The target is a DUF4937 domain-containing protein from Pontibacillus.

Target sequence: MILKRIKCHVPVNLKESFQEAQTYWSDLSEMDGFSGQFGGWDSSDLETAYIFSFWEDLSSYQKFMRNMHDRFVQNNGQERTYDGIWVTLYHRESPLVIPPFAQLETCSISHKSDLESRYVFSSINNKSHTISLAFDTTPISGEVSIQLEKSWNVERL

Starting nanobody, numbered sequentially along the chain: QVQLVESGGGLVQAGGSLRLSCAASGFTFSTSLMWWYRQAPGKEREWVAAIGGDADLKWYADSVKGRFTISRDNAKNTVYLQMNSLKPEDTAVYYCNVFVYDSRGQYQEYWGQGTQVTVSA

Structure prediction before any mutation:
């Protein structure tokens, strides 16, 4: 399973445009190997957005990026809605069952490798670098807490 | 300016082996996900293998799994594809590929010129 983490810096005057553009990804639900997408705002830094996109395997992700990604970006004008973007790919050998996104309110992010009860992925660029996600939990000190935006949800059909 | 240069293609009999190389320049190689693709005559390009910036992280298409091995040498900015137990169906032009996001999120894709692999029955 592939996790794409997108982090954006969104100036306050662009937040409404970013919010609207992020609602135009619903056609992802039809892409082969797509497994879901959600995101929201960092609760402690309201100019930071996070988006998480899940893919069954690397080949499905790559086919999307080659064939469809730029069409989505052009159609929604997303690149005009932020002034910084950081993309990191993570992987996990075994698939995960994530709760239906409509039921989720928050997502906590940690980079600590000792958090065994969470959804854990390893960086494709450095196996020792991990990301762990937890839903609807109280954030631990040093974690990022994301207030999820339901209008950004894209479920697998 | 990103450049990718493949080499090591040729004619080989079925059951034989070849090693392809891709020399890379113009980007941060050691942290880039590197890809091998192939294109047979009259077919679309298909993914073959990928390697993470971590050289232990490797992915293969089902059609080549167990026969092909991807590797990298970050000191030489080079990606390799070791192809064993070659079949006539492996006949294609093999391409090296990299994707780079710029600071505006524009997706920049780069290809090498390709190297021909021909597997005779």
């Amino acid at each position: 399973m592939i996790l794409k983490r997108i982090k954006c810096h969104v100036p306050v005057n662009l937040k409404e445009s970013f919010q609207e553009a992020q609602t135009y990804w619903s056609d992802l639900s039809e892409m082969d190997g797509f497994s879901g997408q959600f995101g929201g705002w960092d609760s402690s830094d309201l100019e930071t957005a996070y988006i998480f996109s899940f893919w069954e395997d690397l080949s499905s992700y790559q086919k999307f990026m080659r064939n469809m990604h730029d069409r989505f970006v052009q159609n929604n004008g997303q690149e005009r809605t932020y002034d910084g973007i950081w993309v990191t790919l993570y992987h996990r050998e075994s698939p995960l069952v994530i709760p239906p996104f409509a039921q989720l309110e928050t997502c906590s992010i940690s980079h600590k490798s000792d958090l065994e009860s969470r959804y854990v992925f390893s960086s494709i660029n450095n196996k020792s670098h991990t990301i762990s996600l937890a839903f609807d939990t109280t954030p631990i000190s040093g974690e990022v807490s994301i207030q999820l935006e339901k209008s950004w949800n894209v479920e697998r059909l | 300016q990103v450049q990718l240069v493949e080499s090591g293609g040729g004619l080989v009999q079925a059951g034989g082996s070849l090693r392809l190389s891709c020399a890379a320049s113009g980007f941060t190689f050691s942290t880039s996900l590197m890809w091998w693709y192939r294109q047979a005559p009259g077919k679309e390009r298909e993914w073959v293998a990928a390697i993470g910036g971590d050289a232990d992280l490797k992915w293969y298409a089902d059609s080549v799994k167990g026969r092909f091995t991807i590797s990298r040498d970050n000191a030489k900015n080079t990606v390799y594809l070791q192809m064993n137990s070659l079949k006539p169906e492996d006949t294609a032009v093999y391409y090296c590929n990299v994707f780079v996001y710029d600071s505006r999120g524009q997706y920049q894709e780069y290809w090498g010129q390709g190297t021909q692999v021909t597997v005779s029955a």

All structures and changes in binding described here are computed predictions, and none has been confirmed by measurement.

The first variant, p.Ser32Arg/p.Leu57Ile/p.Gly105Pro, brings a predicted loss of binding relative to the starting design, our initial reference. In that design, CDR2 residue Leu57 rests against target His91 and Ile124, while Ser32 in CDR1 and Gly105 in CDR3 only graze the target. The variant cannot be placed reliably, so its new contacts are unknown. Added bulk, altered branching or a stiffer loop could each be responsible.

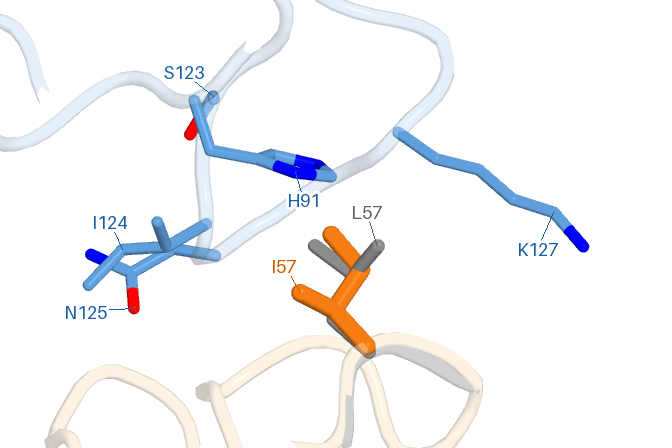
Binder p.Leu57Ile near target His91, Ile124 and Lys127, with the old side chain gray, the new one orange and target residues blue. Only one of the repeated predictions is pictured each time, with dashes for its possible hydrogen bonds; a bond that most other predictions lack is treated as absent in the text.

Against the reference, p.Gly52Tyr/p.Asp54Gly/p.Arg104Gln is expected to lose on binding. Asp54 ties CDR2 to a target loop through hydrogen bonds to the backbone of Asn125 and Lys127. Gly52 skims the same loop, and Arg104 in CDR3 makes only marginal contact. No dependable complex emerges, but removing the aspartate side chain and adding a ring nearby could plausibly disturb this fit.

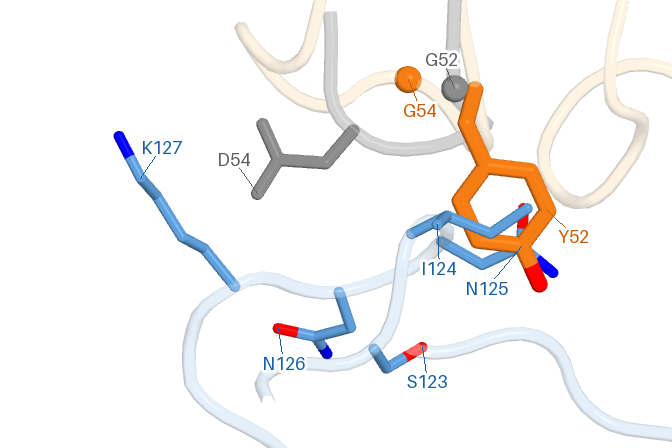
Binder p.Asp54Gly and p.Gly52Tyr, overlaid on the earlier pose, beside target Ser123 to Lys127.

In the calculations, p.Tyr101Leu leaves binding about unchanged. The CDR3 tyrosine hydrogen-bonds to target Lys4 and leans on Val87, whereas leucine merely brushes Ile85. Because this substitution stands alone, we can infer that the tyrosine's contacts contribute little net benefit. The reference stays as it is.

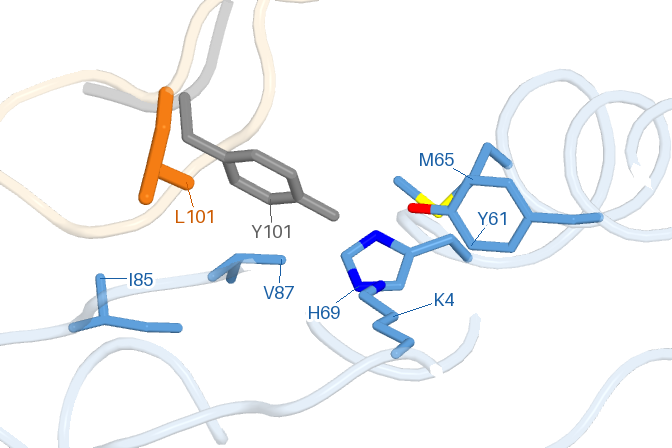
Binder p.Tyr101Leu among target Lys4, Ile85 and Val87.

For p.Ser32Glu/p.Ser103Tyr, the predicted consequence is weaker binding. Ser32 hardly reaches target Asn125, and Ser103 in CDR3 has no lasting partner. The variant yields no trustworthy pose, and the old contacts do not explain the loss.

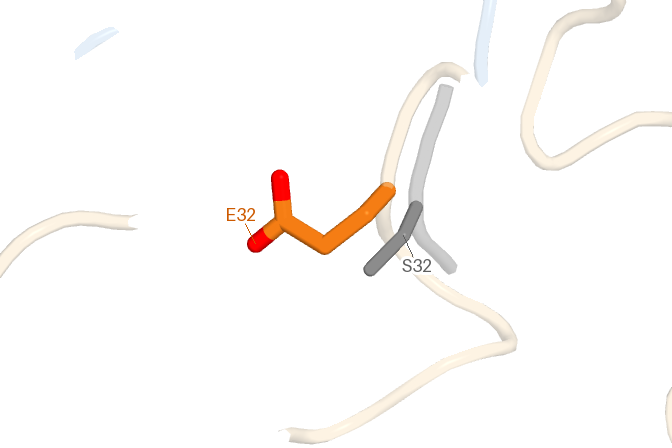
Binder p.Ser32Glu, with no target residue close enough to be drawn.

Set beside the reference, p.Glu109Asp is expected to tie. Both acids at this CDR3 position form a salt bridge with Arg66 on a target helix, so the shorter side chain still reaches. Binder Asn97 and Phe99 also pick up contacts with Arg66, without an evident payoff. The substitution is not kept at this stage.

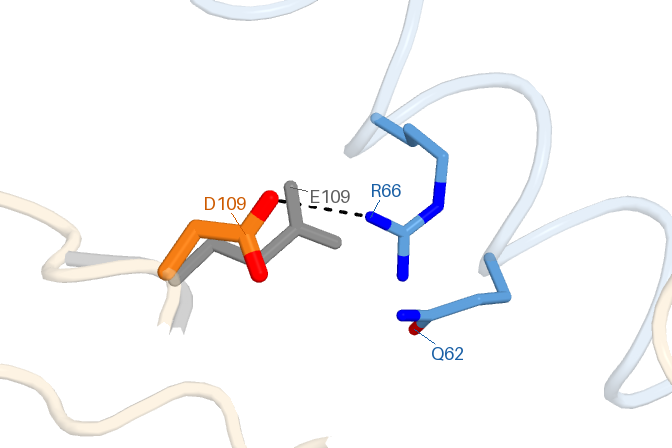
Binder p.Glu109Asp beside target Gln62 and Arg66.

The computation predicts that p.Gly53Asp/p.Asn97Gly/p.Tyr101Arg weakens binding. Gly53 in CDR2 makes backbone hydrogen bonds to target Ile124 and Asn125, Asn97 lies loosely by Gln62 and Arg66, and Tyr101 bonds to Lys4. Aspartate might crowd the backbone pairing, and arginine might repel Lys4. With no reliable pose, both ideas remain conjecture.

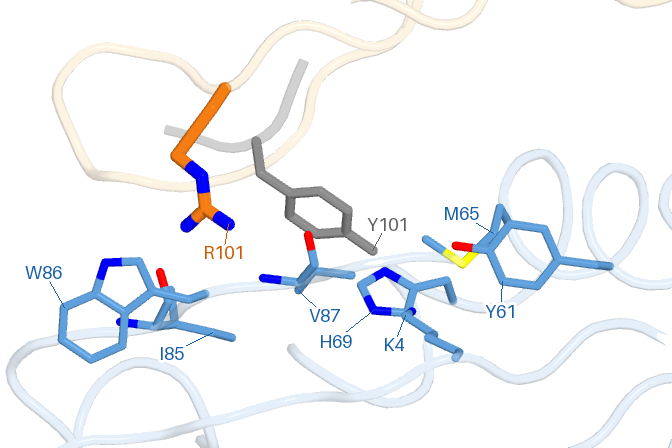
Binder p.Tyr101Arg, overlaid on the earlier pose, near target Lys4, Ile85 and Val87.

With p.Asp56Ser, the predicted result is a gain in binding. The CDR2 aspartate has no stable partner, but serine settles against target Lys127. Binder Phe99 gains contact with Arg66, while hydrogen bonds from Tyr37 to target Gln62 and from Gly53 to target Ile124 disappear. An acid near a lysine may look attractive, yet a small neutral residue seems to fit better, perhaps because it sheds water more cheaply. This variant becomes the reference.

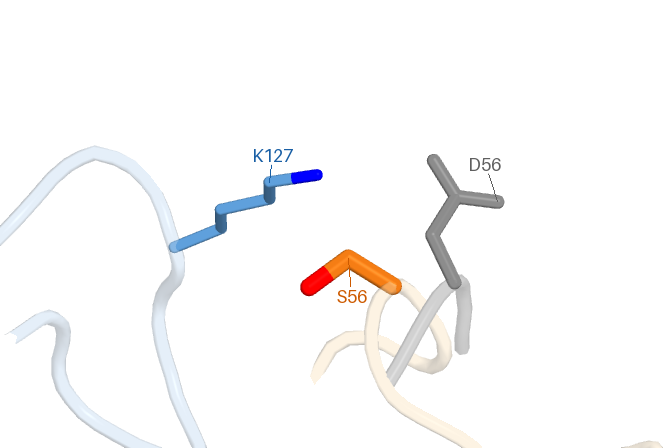
Binder p.Asp56Ser next to target Lys127.

Compared with this reference, p.Gly52Leu/p.Ser56Gln is expected to lose by a wide margin. Both substitutions enlarge small CDR2 residues facing the target loop, Gly52 near Ile124 and Asn125, and Ser56 against Lys127. The complex can no longer be modelled with confidence. Crowding is a reasonable guess, and would also fit the earlier variant with tyrosine at 52.

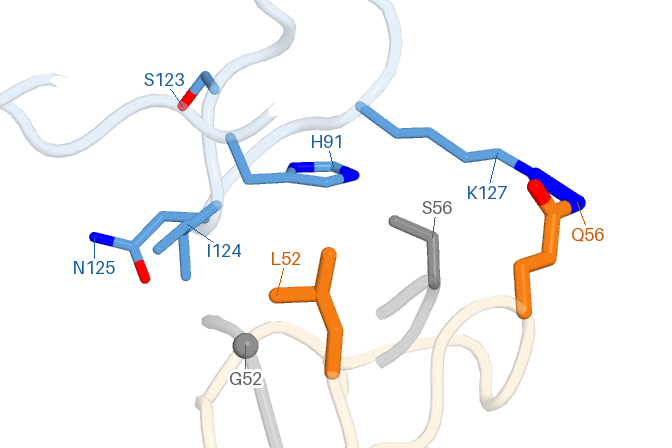
Binder p.Gly52Leu and p.Ser56Gln near target Ile124, Asn125 and Lys127.

In the calculations, p.Trp35Tyr/p.Leu57Ile/p.Phe99His weakens binding greatly. Trp35 in CDR1 covers target Leu58 and Gln62, Leu57 meets His91 and Ile124, and Phe99 lies along Gln62, Met65 and Arg66. Tyrosine offers less surface than tryptophan, and histidine is more polar than phenylalanine, so several hydrophobic contacts may erode together. No credible pose is available to check this.

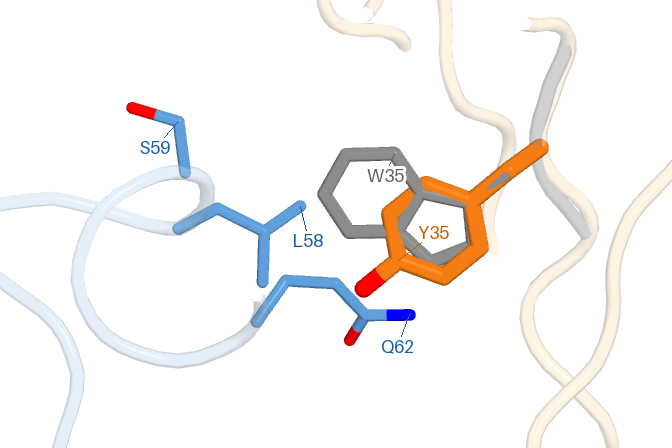
Binder p.Trp35Tyr, overlaid on the earlier pose, by target Leu58, Ser59 and Gln62.

The predicted effect of p.Thr31Asp/p.Leu33Ile/p.Glu109Asp is stronger binding. Each new residue keeps its predecessor's role: in CDR1, Asp31 makes the backbone hydrogen bond to target Asn125 and Ile33 touches Leu58 and Ile124, while Asp109 pairs with Arg66. Binder Asn97 again bonds to Arg66, and Phe99 loses Met65. Since p.Glu109Asp alone tied earlier, the CDR1 pair may matter more, but the contacts offer no clear reason. All three enter the reference.

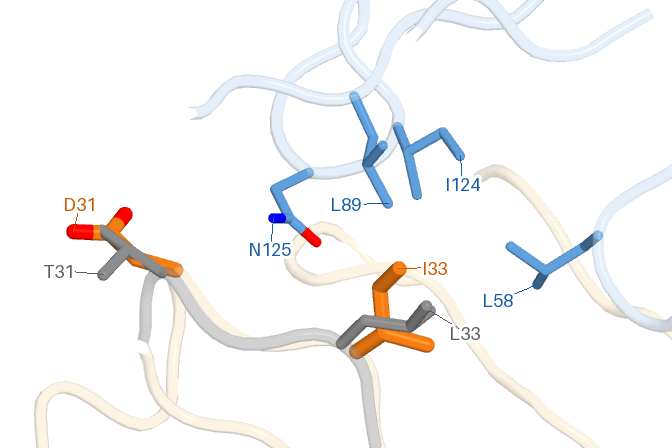
Binder p.Leu33Ile and p.Thr31Asp near target Leu58, Ile124 and Asn125.

Against the updated reference, p.Leu57Phe/p.Gln106Arg is expected to win. Phenylalanine retains leucine's contacts with target His91 and Ile124 and extends to Ser122 and Lys127, as suits a broad, flat ring. In CDR3, Gln106 scarcely reaches target Glu79, whereas the longer, positive arginine forms a salt bridge with it. Either could account for the gain, and both are carried forward.

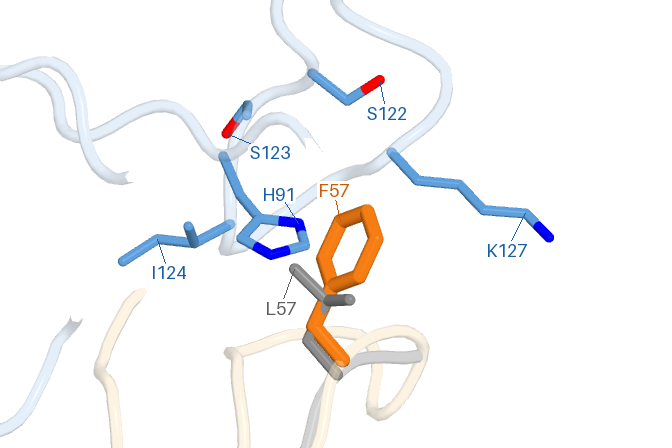
Binder p.Leu57Phe among target His91, Ser122, Ile124 and Lys127.

For p.Gly53Ala/p.Phe57Leu/p.Asp102Arg, the prediction is a large loss. Leucine at 57 keeps only target Ile124 of the ring's four partners. Ala53 presses against Asn125 and pairs with the Ile124 backbone, as binder Asp54 now does too, but Asp31 loses its bond to Asn125 and Ser56 leaves Lys127. Position 102 in CDR3 has no steady partner before or after. Lost ring contacts and a shifted CDR2 may both contribute.

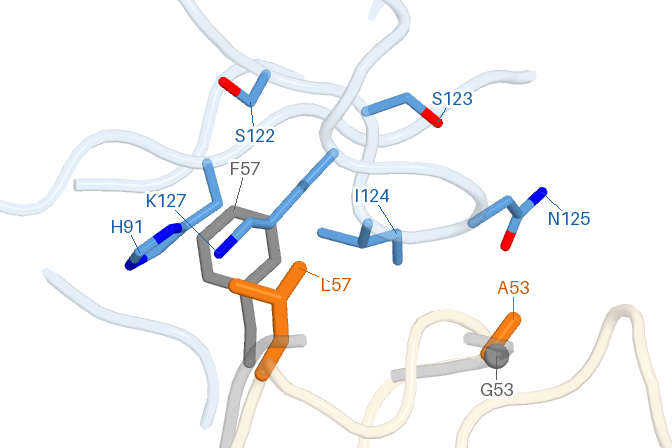
Binder p.Phe57Leu and p.Gly53Ala by target His91, Ile124, Asn125 and Lys127.

Relative to the reference, p.Ser32Asn/p.Phe99Leu/p.Tyr101Leu is expected to draw level. Asn32 stays as peripheral as serine. Leu99 keeps target Gln62 but gives up Arg66, and Leu101 keeps Val87 without the bond to Lys4. Aliphatic side chains therefore seem adequate at these two CDR3 positions. The reference is retained.

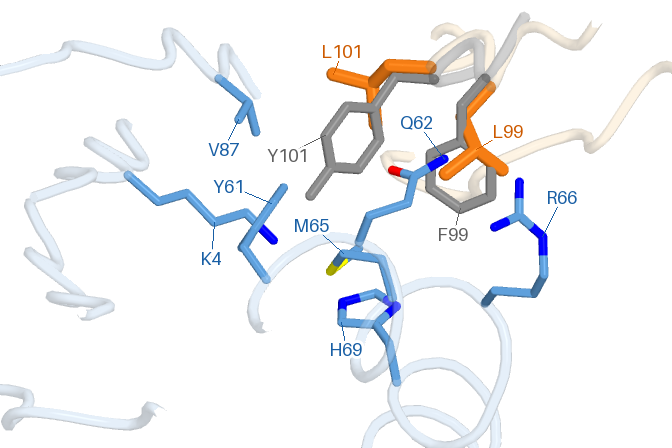
Binder p.Phe99Leu and p.Tyr101Leu near target Lys4, Gln62, Arg66 and Val87.

The computation has p.Asp31Pro/p.Gly53Tyr/p.Phe99Ser weakening binding sharply. Pro31, which lacks an amide hydrogen and restricts the backbone, loses the bond to target Asn125. Tyr53 keeps its own backbone bond to Asn125 but adds bulk against it. Ser99 trades the ring's contact with Gln62 and Arg66 for a hydrogen bond to Gln62. The blame cannot be apportioned among them.

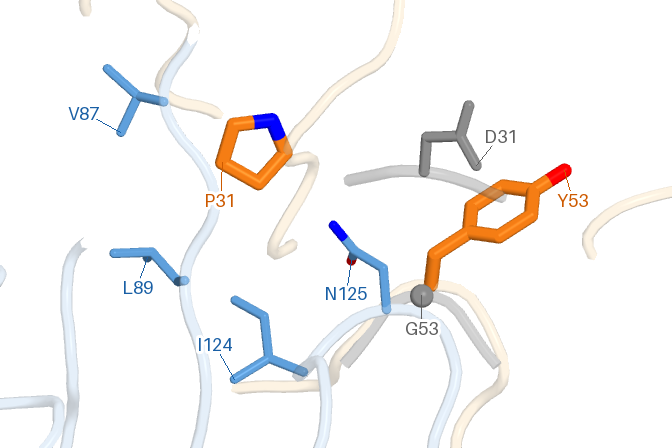
Binder p.Gly53Tyr and p.Asp31Pro near target Leu89, Ile124 and Asn125.

With p.Trp59Phe/p.Val100Leu/p.Tyr101Leu, the predicted outcome is a gain. Phe59 in CDR2 keeps tryptophan's contacts with target Leu58 and His91 but releases Ile124. Position 100 in CDR3 makes no persistent contact either way, and Leu101 holds Val87 without bonding to Lys4. The contacts do not explain the improvement. Earlier ties involving p.Tyr101Leu point tentatively to the other two substitutions, and all three are kept.

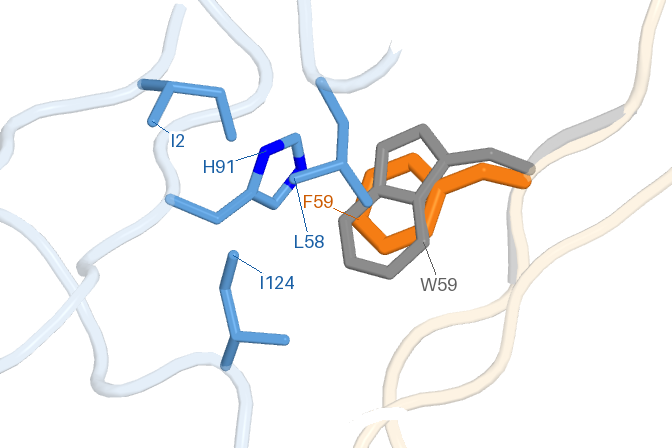
Binder p.Trp59Phe among target Leu58, His91 and Ile124.

This variant is the best overall, with a confidently modelled interface and far better predicted binding than the start. It carries p.Thr31Asp/p.Leu33Ile/p.Asp56Ser/p.Leu57Phe/p.Trp59Phe/p.Val100Leu/p.Tyr101Leu/p.Gln106Arg/p.Glu109Asp.

Final sequence: QVQLVESGGGLVQAGGSLRLSCAASGFTFSDSIMWWYRQAPGKEREWVAAIGGDASFKFYADSVKGRFTISRDNAKNTVYLQMNSLKPEDTAVYYCNVFLLDSRGRYQDYWGQGTQVTVSA

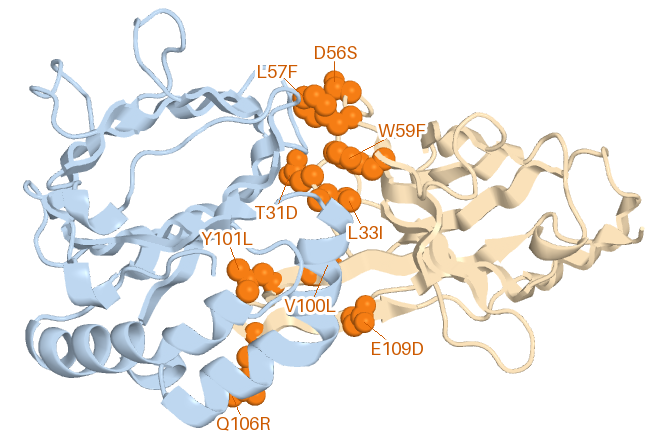
The whole final complex, target pale blue and binder pale orange, with side chains that differ from the start as orange spheres.

The predictions favor a binder that grips two parts of this target. At the loop from Ile124 to Lys127, they favor backbone hydrogen bonds to Asn125 from binder positions 31, 53 and 54, glycines at 52 and 53, aspartate at 54 and a small neutral serine at 56. The adjoining surface of target Leu58, His91 and Ile124 suits hydrophobic residues, here Ile33, Phe57 and Phe59.

Along the target's helical face, binder Trp35, Phe99 and Tyr107 cover Leu58, Gln62, Met65 and His69, with framework Trp47 against Ser59. Target Arg66 takes an acid of either length at binder 109, supported by Tyr37, Asn97 and Trp111, and target Glu79 suits arginine at 106. Leucine appears sufficient at 101, and probably at 99.

The predictions disfavor replacing either CDR2 glycine, and also charged residues at 32, proline at 31, isoleucine at 57 and polar residues at 99. Each of these appears only alongside other substitutions, so treat them as cautions rather than established individual effects.